Designing a minibinder for a Mesorhizobium DUF1127 protein

How does a small helical protein grip a surface where oily and charged side chains lie side by side? The target, a DUF1127 domain-containing protein from Mesorhizobium, poses this problem with a largely helical site that mixes leucines and isoleucines with acids, arginines and glutamines. A binder must cover the hydrocarbon without stranding polar groups away from both water and a partner.

Target sequence: MLAIVREEQPAAPVRHERNPVMFDNLVSRARASIAKRRQYNRLVAEIENLSGRDLADLRADRSEMLYQIHKQIYG

Starting binder, 88 residues: MSEPVSDAEQARLFRRLLRLVAEAGRVVREGRDEREIERQLRRIAREIKEVKRRLGSPTLFAFAIYLLERNIRSRGPIAREVIREVLA

In silico complex, binder last:
Amino acid sequence: MLAIVREEQPAAPVRHERNPVMFDNLVSRARASIAKRRQYNRLVAEIENLSGRDLADLRADRSEMLYQIHKQIYG
Amino acid sequence: MSEPVSDAEQARLFRRLLRLVAEAGRVVREGRDEREIERQLRRIAREIKEVKRRLGSPTLFAFAIYLLERNIRSRGPIAREVIREVLA
């Protein structure tokens, strides 16, 4: 799991326990990242299902389409 | 009160949108009768609006409309009408 995580901890003593809010945030971010990858893959699969005629008639290359899909998902 | 479409449905809607744009390009390039071209472009615009309502992605829609405009602009007035319609 690779997360861009910014943990926000209260200023409280830490003993042998992890702050449950910090752990939940890490898990939530990991799930969101997996969901985004799944969504990205679905969009890519659908444009790959376009016929060769449709792709030619769009007059858009694959790089242009992938850029827009990436922008939709990842901004 | 509407429910968000699933990711899978959004992806299929995007493909349908791109197929409509491709079809509009074919109509412009291959059409022989001006009245038939305009009739087909207006039909396609209505179908694009139907997809817009369900798609849930302004980014993907804007890209498709950019491609649409690029593909139909040679038809001047009808192209501007169609673009206004799908953006309304």

Every structure here, and every gain or loss in binding, is a computational estimate rather than a measurement. Each mutant is made from and compared with the parent, the best design so far. Edited residues always belong to the binder, and the residues they touch belong to the target.

Mutant 1. Q: Lysine goes in place of Met1, which has no lasting target contact, and asparagine in place of Gln10, which hydrogen-bonds to Gln39 from the binder's first helix. What is the verdict? A: Beneficial, by prediction, and this becomes the parent. Neither new residue engages the target, but binder Asp7 now hydrogen-bonds to Gln39. The shorter Asn10 may leave room for that pairing, although Lys1 could also contribute.

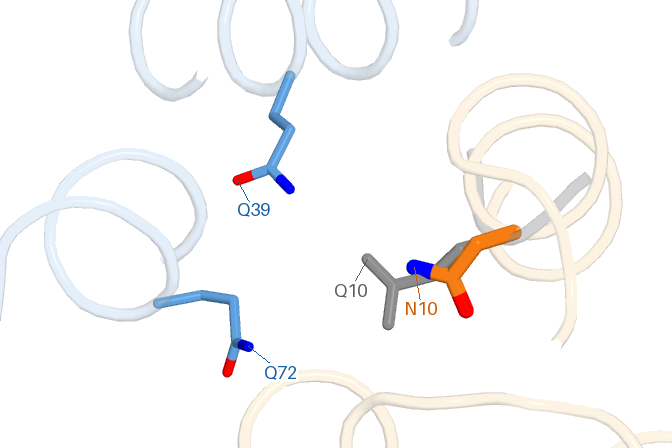
Asparagine in place of Gln10 near target Gln39 and Gln72, with the old side chain gray, the new one orange and target residues blue. Only one of the repeated predictions is pictured each time, with dashes for its possible hydrogen bonds; the text goes by what most predictions agree on, which may be fewer bonds.

Mutant 2. Q: Binder Ala22 lies against Asp54, Asp57 and Leu58, while Arg26 forms salt bridges with those aspartates. Would histidine in place of Ala22, with lysine in place of Arg26, disrupt binding? A: Yes, predicted binding is severely disrupted. No dependable complex emerges, so explanations are tentative. The histidine ring may crowd the site, or lysine may span the acids less well than arginine's broad guanidinium group.

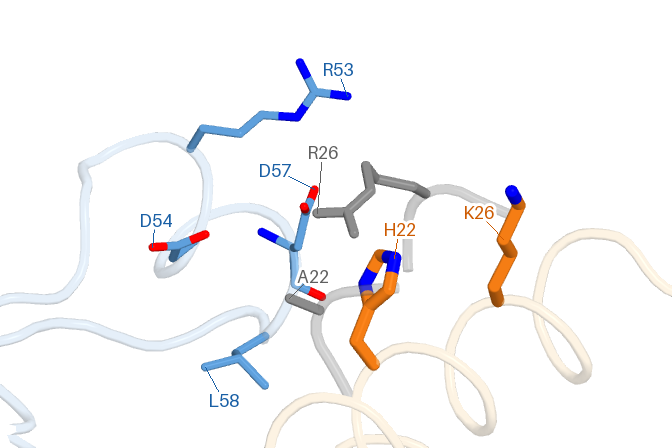
Histidine in place of Ala22 and lysine in place of Arg26, with target Arg53, Asp54, Asp57 and Leu58.

Mutant 3. Q: In the binder's third helix, Thr59 hydrogen-bonds to Gln72 and Leu67 touches Ala60. Does isoleucine in place of each bring stronger binding? A: Yes, stronger binding is predicted, and both edits pass into the new parent. Ile59 rests against Lys71 and Gln72, with a backbone hydrogen bond to the latter, while Ile67 reaches Leu58 as well as Ala60. Either edit may help by burying more hydrocarbon, which even long polar side chains offer along their stems.

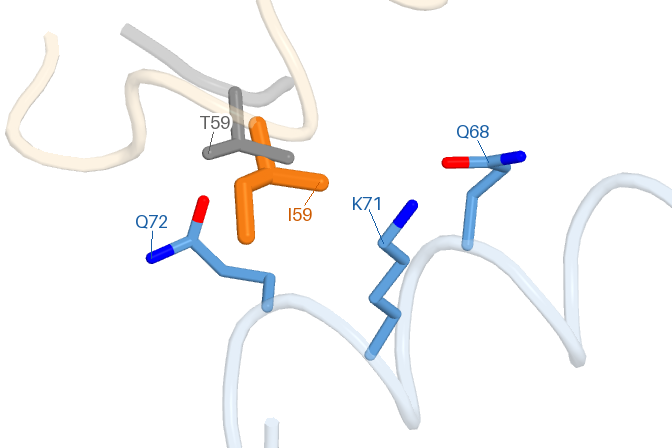
Isoleucine in place of Thr59, with target Gln68, Lys71 and Gln72.

Mutant 4. Q: Binder Ala8 touches Arg42, Leu60 nestles among Leu43, Gln68, Ile69 and Gln72, and Tyr66 grazes Glu64. Is binding preserved with tyrosine in place of both Ala8 and Leu60, and phenylalanine in place of Tyr66? A: No, the computed binding is greatly reduced. Tyr8 and Phe66 find no regular partner. Tyr60 lies against Gln39 and Leu43, giving up the backbone hydrogen bond that Leu60 made to Gln72. Its ring is plausibly too large for leucine's niche, though the other edits may share the blame.

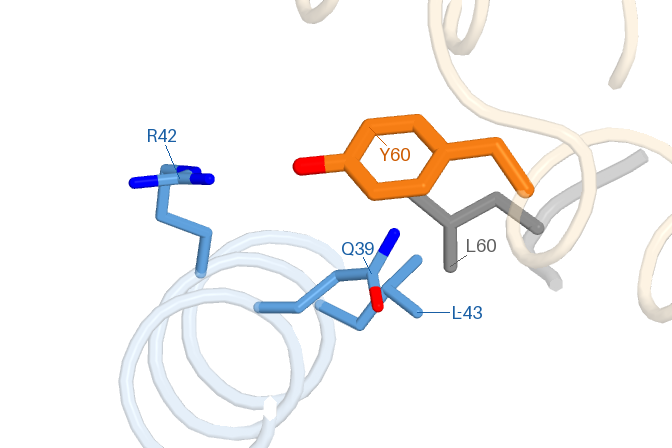
Tyrosine in place of Leu60 near target Gln39, Arg42 and Leu43, with the old binder overlaid on the new pose.

Mutant 5. Q: Binder Asn10 stays clear of the target, and Ala22 meets Asp54, Asp57 and Leu58. What is the verdict on glutamine in place of Asn10 and leucine in place of Ala22? A: Strongly detrimental, in the model. Leu22 keeps Asp54 and Leu58 but not Asp57. Gln10 bonds to Gln39 again, while binder Asp7 loses that bond and Ala8 and Ala11 shed contacts. This end of the first helix may sit less well, but either edit could be responsible.

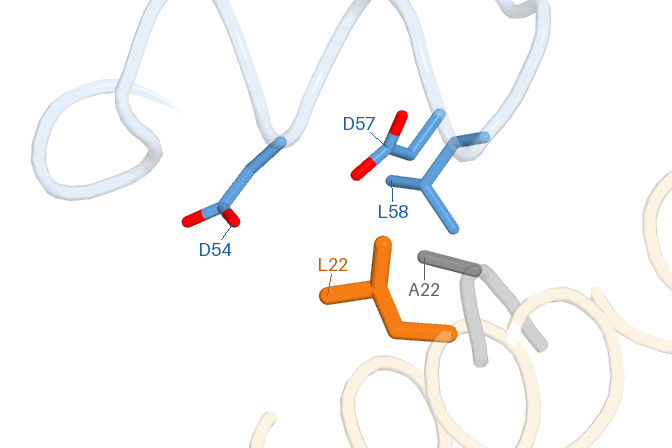
Leucine in place of Ala22, with target Asp54, Asp57 and Leu58.

Mutant 6. Q: Neither Asn10 nor Gly25 of the binder holds on to the target. Would glutamine in place of Asn10, with alanine in place of Gly25, disrupt binding? A: Yes, binding is expected to weaken. Ala25 only brushes Asp57, and Gln10 again takes over Gln39 from binder Asp7. The recurring exchange suggests that Gln10 competes with a more useful interaction.

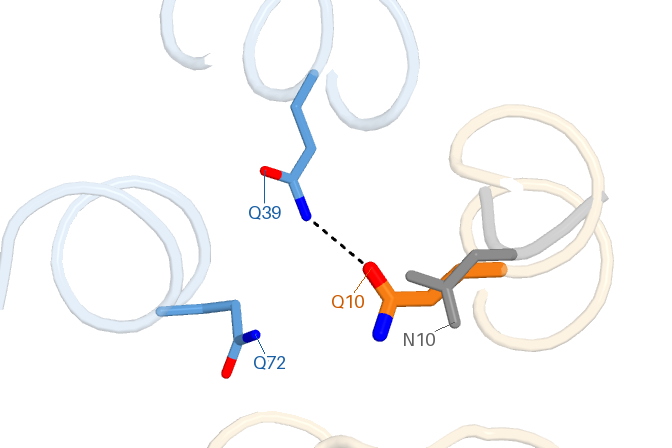
Glutamine in place of Asn10, with target Gln39 and Gln72.

Mutant 7. Q: Binder Phe14 covers Leu43, Ile47 and Ile69, and Phe63 lies along Glu64, Met65 and Gln68. Does valine in place of each strengthen binding? A: No, predicted binding weakens sharply. The binder settles differently, with Val14 touching only Glu46 and Val63 meeting Gln68 and Ile69. Valine is probably too short to cover the oily surface that these rings occupy.

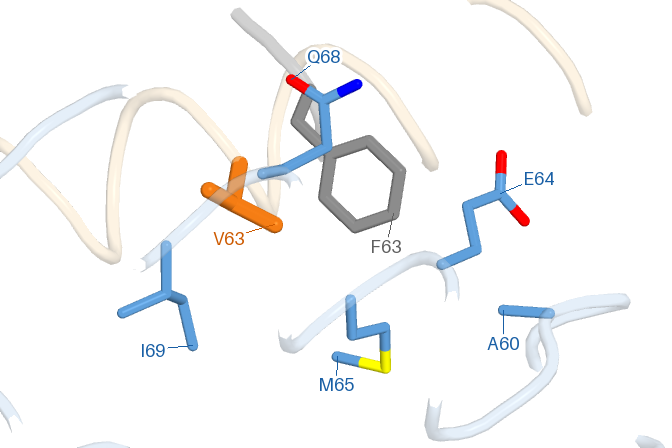
Valine in place of Phe63, with target Ala60, Glu64, Met65, Gln68 and Ile69.

Mutant 8. Q: Binder Ser2 is away from the interface, Pro58 skims Gln72, and Phe63 meets Glu64, Met65 and Gln68. Is binding preserved with glutamate in place of both Ser2 and Pro58, and isoleucine in place of Phe63? A: No, modelled binding is reduced. Neither glutamate finds a partner, Ile63 touches Met65, Gln68 and Ile69, and the binder moves. Like valine, isoleucine branches close to the backbone and may fit poorly here, though losing the proline could matter too.

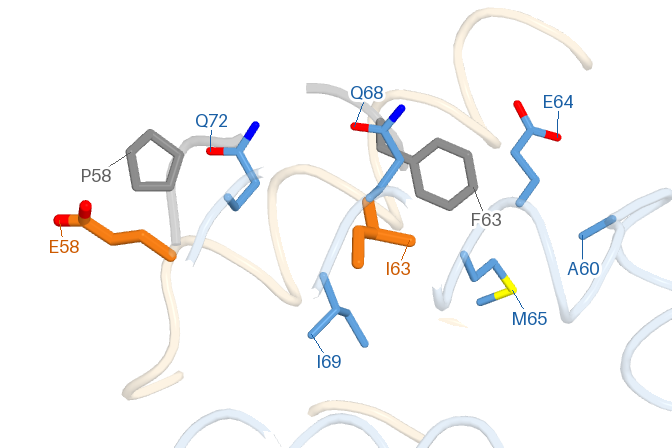
Isoleucine in place of Phe63 and glutamate in place of Pro58, with target Ala60, Glu64, Met65, Gln68, Ile69 and Gln72.

Mutant 9. Q: Binder Glu30 forms a salt bridge with Arg53, and Ser57, in a loop, touches Gln72. What is the verdict on leucine in place of Glu30 and arginine in place of Ser57? A: Highly detrimental, according to the prediction. Arg57 keeps Gln72 and adds a hydrogen bond to Gln39, but Leu30 is left unpaired and binder Arg29 loosens against target Asp57 and Arg59. Removing an acid from among several arginines may upset the local charge balance.

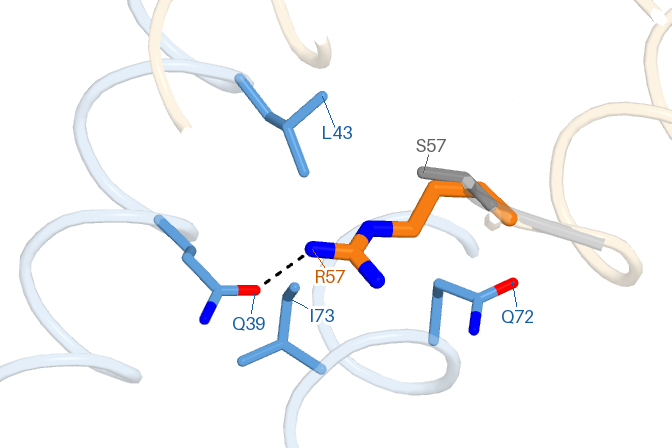
Arginine in place of Ser57, with target Gln39, Leu43, Gln72 and Ile73.

Mutant 10. Q: Binder Arg15 stretches along Asn49 and Leu50 and forms a salt bridge with Glu46, while Val21 touches Leu58. Would glutamine in place of Arg15, with isoleucine in place of Val21, disrupt binding? A: Yes, the computed loss is large. Ile21 still meets Leu58, but Gln15 offers only a hydrogen bond to Glu46, and the binder is displaced. Arginine's charge and long stem are probably both missed.

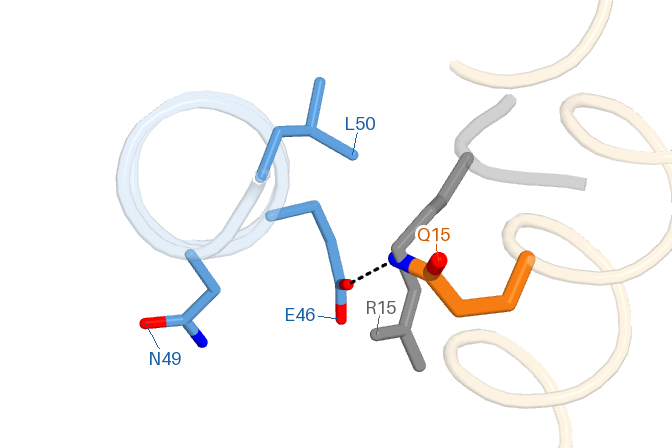
Glutamine in place of Arg15, with target Glu46, Asn49 and Leu50.

Mutant 11. Q: Binder Leu18 sits against Leu50 and Leu58, and Tyr66 just reaches Glu64. Does lysine in place of Leu18, with phenylalanine in place of Tyr66, bring stronger binding? A: No, much weaker binding is expected. The model finds no reliable arrangement. Burying a charge between leucines is the likelier culprit, although Phe66 also appears in the unfavorable mutant 4.

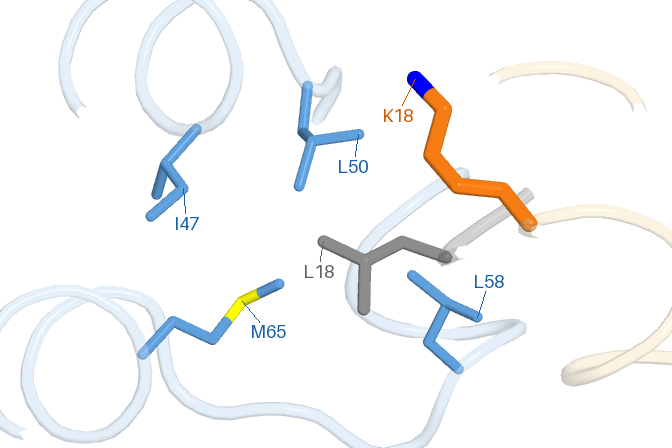
Lysine in place of Leu18, with target Ile47, Leu50, Leu58 and Met65.

Mutant 12. Q: Binder Pro58 lightly touches Gln72, and Ile67 contacts Leu58 and Ala60. Is binding preserved with leucine in place of Pro58 and phenylalanine in place of Ile67? A: No, it falls steeply in the prediction. The binder's new Leu58 finds no partner, while Phe67 leaves the target's Leu58 and lies against Ala60, Met65 and Gln68. The ring may be too bulky for isoleucine's place, or the proline may help shape the start of the third helix.

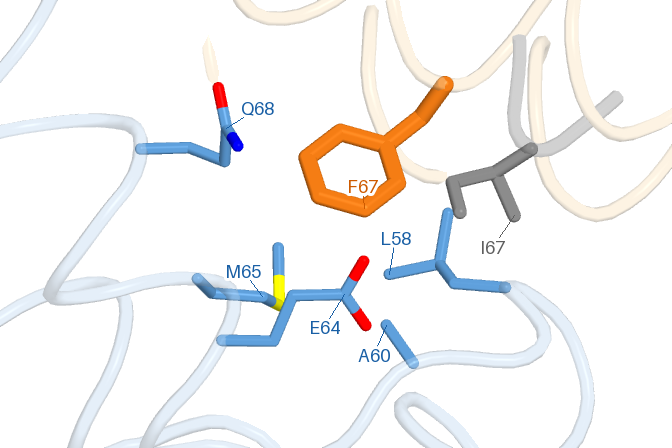
Phenylalanine in place of Ile67, with target Leu58, Ala60, Glu64, Met65 and Gln68.

Mutant 13. Q: Binder Gly25 makes no persistent contact, while Ile67 touches Leu58 and Ala60. What is the verdict on glutamine in place of Gly25 and leucine in place of Ile67? A: Detrimental, as computed. Gln25 leans on Asp57, but binder Ala22 and Arg29 lose their close fit to that residue, perhaps through crowding. Leu67 reaches only Ala60, suggesting that isoleucine's shape is better for meeting target Leu58.

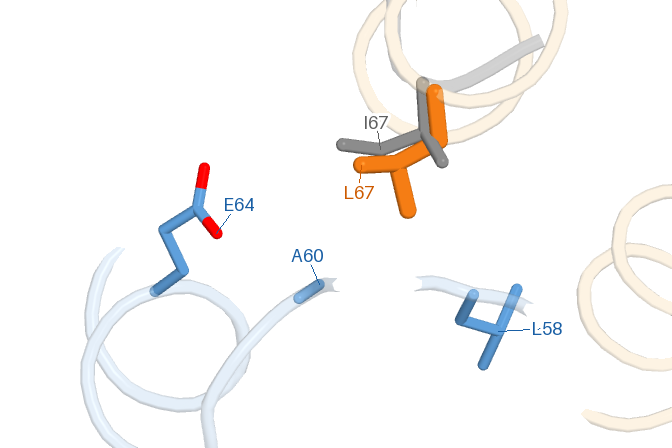
Leucine in place of Ile67, with target Leu58, Ala60 and Glu64.

Mutant 14. Q: Binder Arg12 touches Glu46, and Arg15 pairs with that acid while lying along Asn49 and Leu50. Would aspartate in place of Arg12, with leucine in place of Arg15, disrupt binding? A: Yes, drastically, by prediction. No convincing complex forms. A reasonable inference is that Glu46 loses its positive neighbors and faces a repelling acid instead.

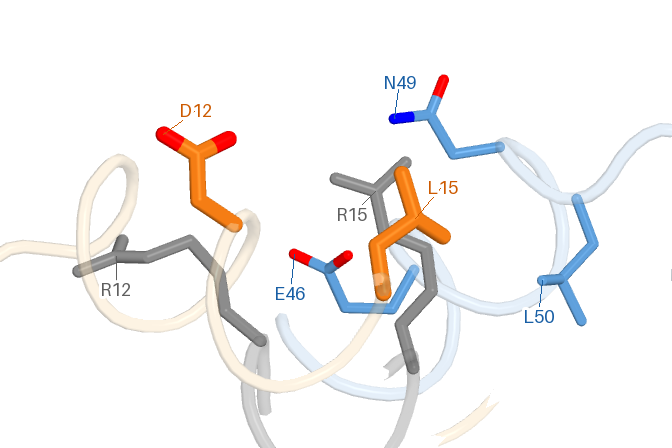
Leucine in place of Arg15 and aspartate in place of Arg12, with target Glu46, Asn49 and Leu50.

Mutant 15. Q: Binder Arg26 bridges Asp54 and Asp57 but sits close to the like-charged Arg53, and Arg70 hydrogen-bonds to the backbone of Arg59. Does glutamine in place of both Arg26 and Arg70 strengthen binding? A: No, modelled binding is far weaker. Neither glutamine keeps hold of the target, and the binder repositions. The lost attractions apparently outweigh any relief from repulsion.

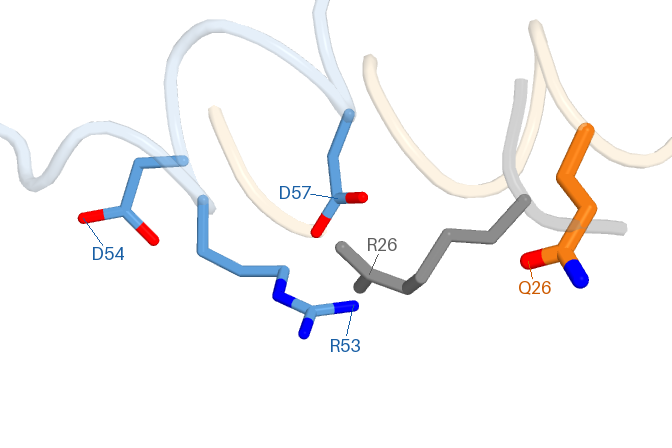
Glutamine in place of Arg26, with target Arg53, Asp54 and Asp57.

Mutant 16. Q: Binder Ala8 touches Arg42, Ala22 meets Asp54, Asp57 and Leu58, and Ser57 touches Gln72. Is binding preserved with tyrosine in place of Ala8, histidine in place of Ala22 and glutamine in place of Ser57? A: No, predicted binding drops heavily. The binder cannot be placed with any certainty. His22 recurs from mutant 2 and Tyr8 from mutant 4, so either ring may be obstructive, but neither is tested alone.

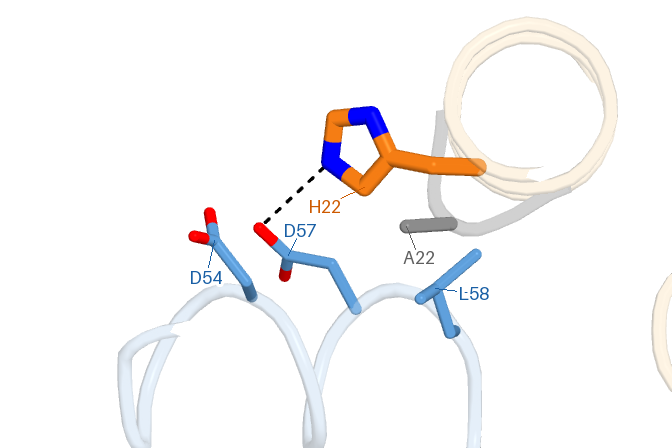
Histidine in place of Ala22, with target Asp54, Asp57 and Leu58.

Mutant 17. Q: Binder Ala11 is tucked against Arg42, Leu43 and Glu46, and Val21 meets Leu58. What is the verdict on leucine in place of Ala11 and phenylalanine in place of Val21? A: Severely detrimental, in the calculation. No trustworthy structure results. Both edits add bulk where the proteins already touch, so either may prop them apart.

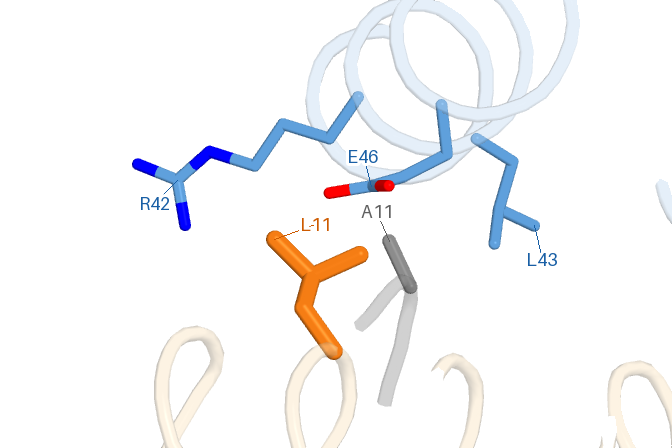
Leucine in place of Ala11, with target Arg42, Leu43 and Glu46.

Mutant 18. Q: Binder Ala22 meets Asp54, Asp57 and Leu58, Gly25 has no regular partner, and Phe63 lies along Glu64, Met65 and Gln68. Would leucine in place of Ala22, alanine in place of Gly25 and methionine in place of Phe63 disrupt binding? A: No, predicted binding is enhanced, and all three edits are kept. Leu22 rests on Asp54 and Leu58, Ala25 grazes Asp57, and Met63 lies against Met65 and Gln68. Flexible methionine may adapt well, and alanine may steady the helix, but the credit cannot be divided. Leu22 and Ala25 each accompanied Gln10 in a poorer mutant, which adds to the suspicion of that glutamine.

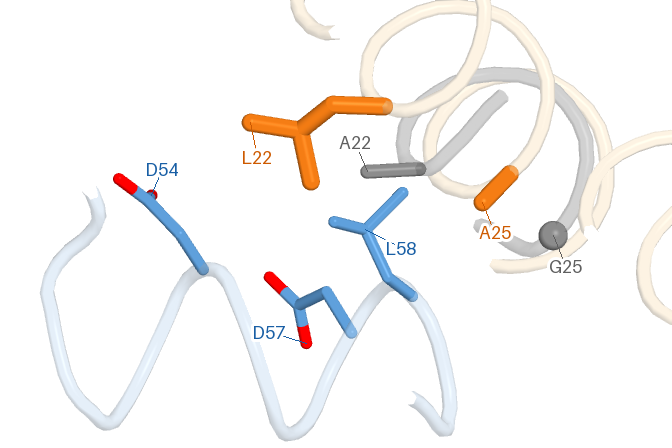
Leucine in place of Ala22 and alanine in place of Gly25, with target Asp54, Asp57 and Leu58.

Mutant 18 is the best design overall, with a confidently modelled interface and far better predicted binding than the start. It carries Lys1, Asn10, Leu22, Ala25, Ile59, Met63 and Ile67.

Final binder: KSEPVSDAENARLFRRLLRLVLEAARVVREGRDEREIERQLRRIAREIKEVKRRLGSPILFAMAIYILERNIRSRGPIAREVIREVLA

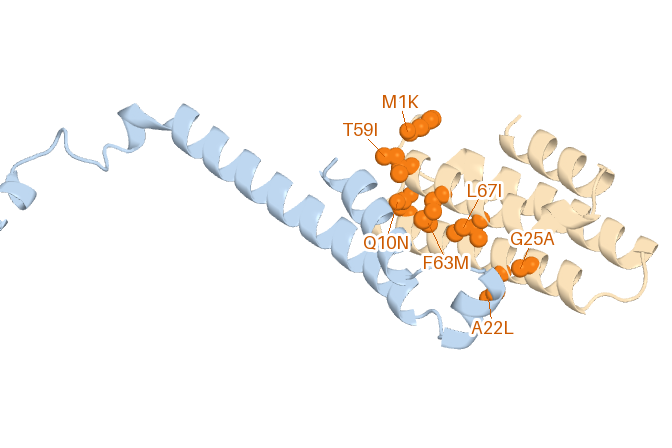
The whole final complex, with the target pale blue, the binder pale orange and side chains that differ from the start as orange spheres.

What does this target want? Since the edits come in groups, preferences at single positions remain inferences. The predictions favor a hydrophobic center, with binder Phe14 and Leu60 covering target Leu43 and Ile69, and Val21, Leu22 and Ile67 gathered around target Leu58. They favor keeping binder Leu18 nonpolar and Ala11 small, with Ile59 against target Lys71 and Gln72 and a long side chain such as Met63 beside target Met65.

Around that center, they favor binder Arg15 facing target Glu46, Arg19, Arg26 and Arg29 facing target Asp54 and Asp57, and Arg70 and Asn71 bonding to the target's backbone. The short binder Asn10 appears to leave target Gln39 free for binder Asp7. The predictions argue against removing those arginines, burying a charge at binder position 18, using valine or isoleucine at 63, or forcing rings into positions 8, 21, 22, 60 and 67.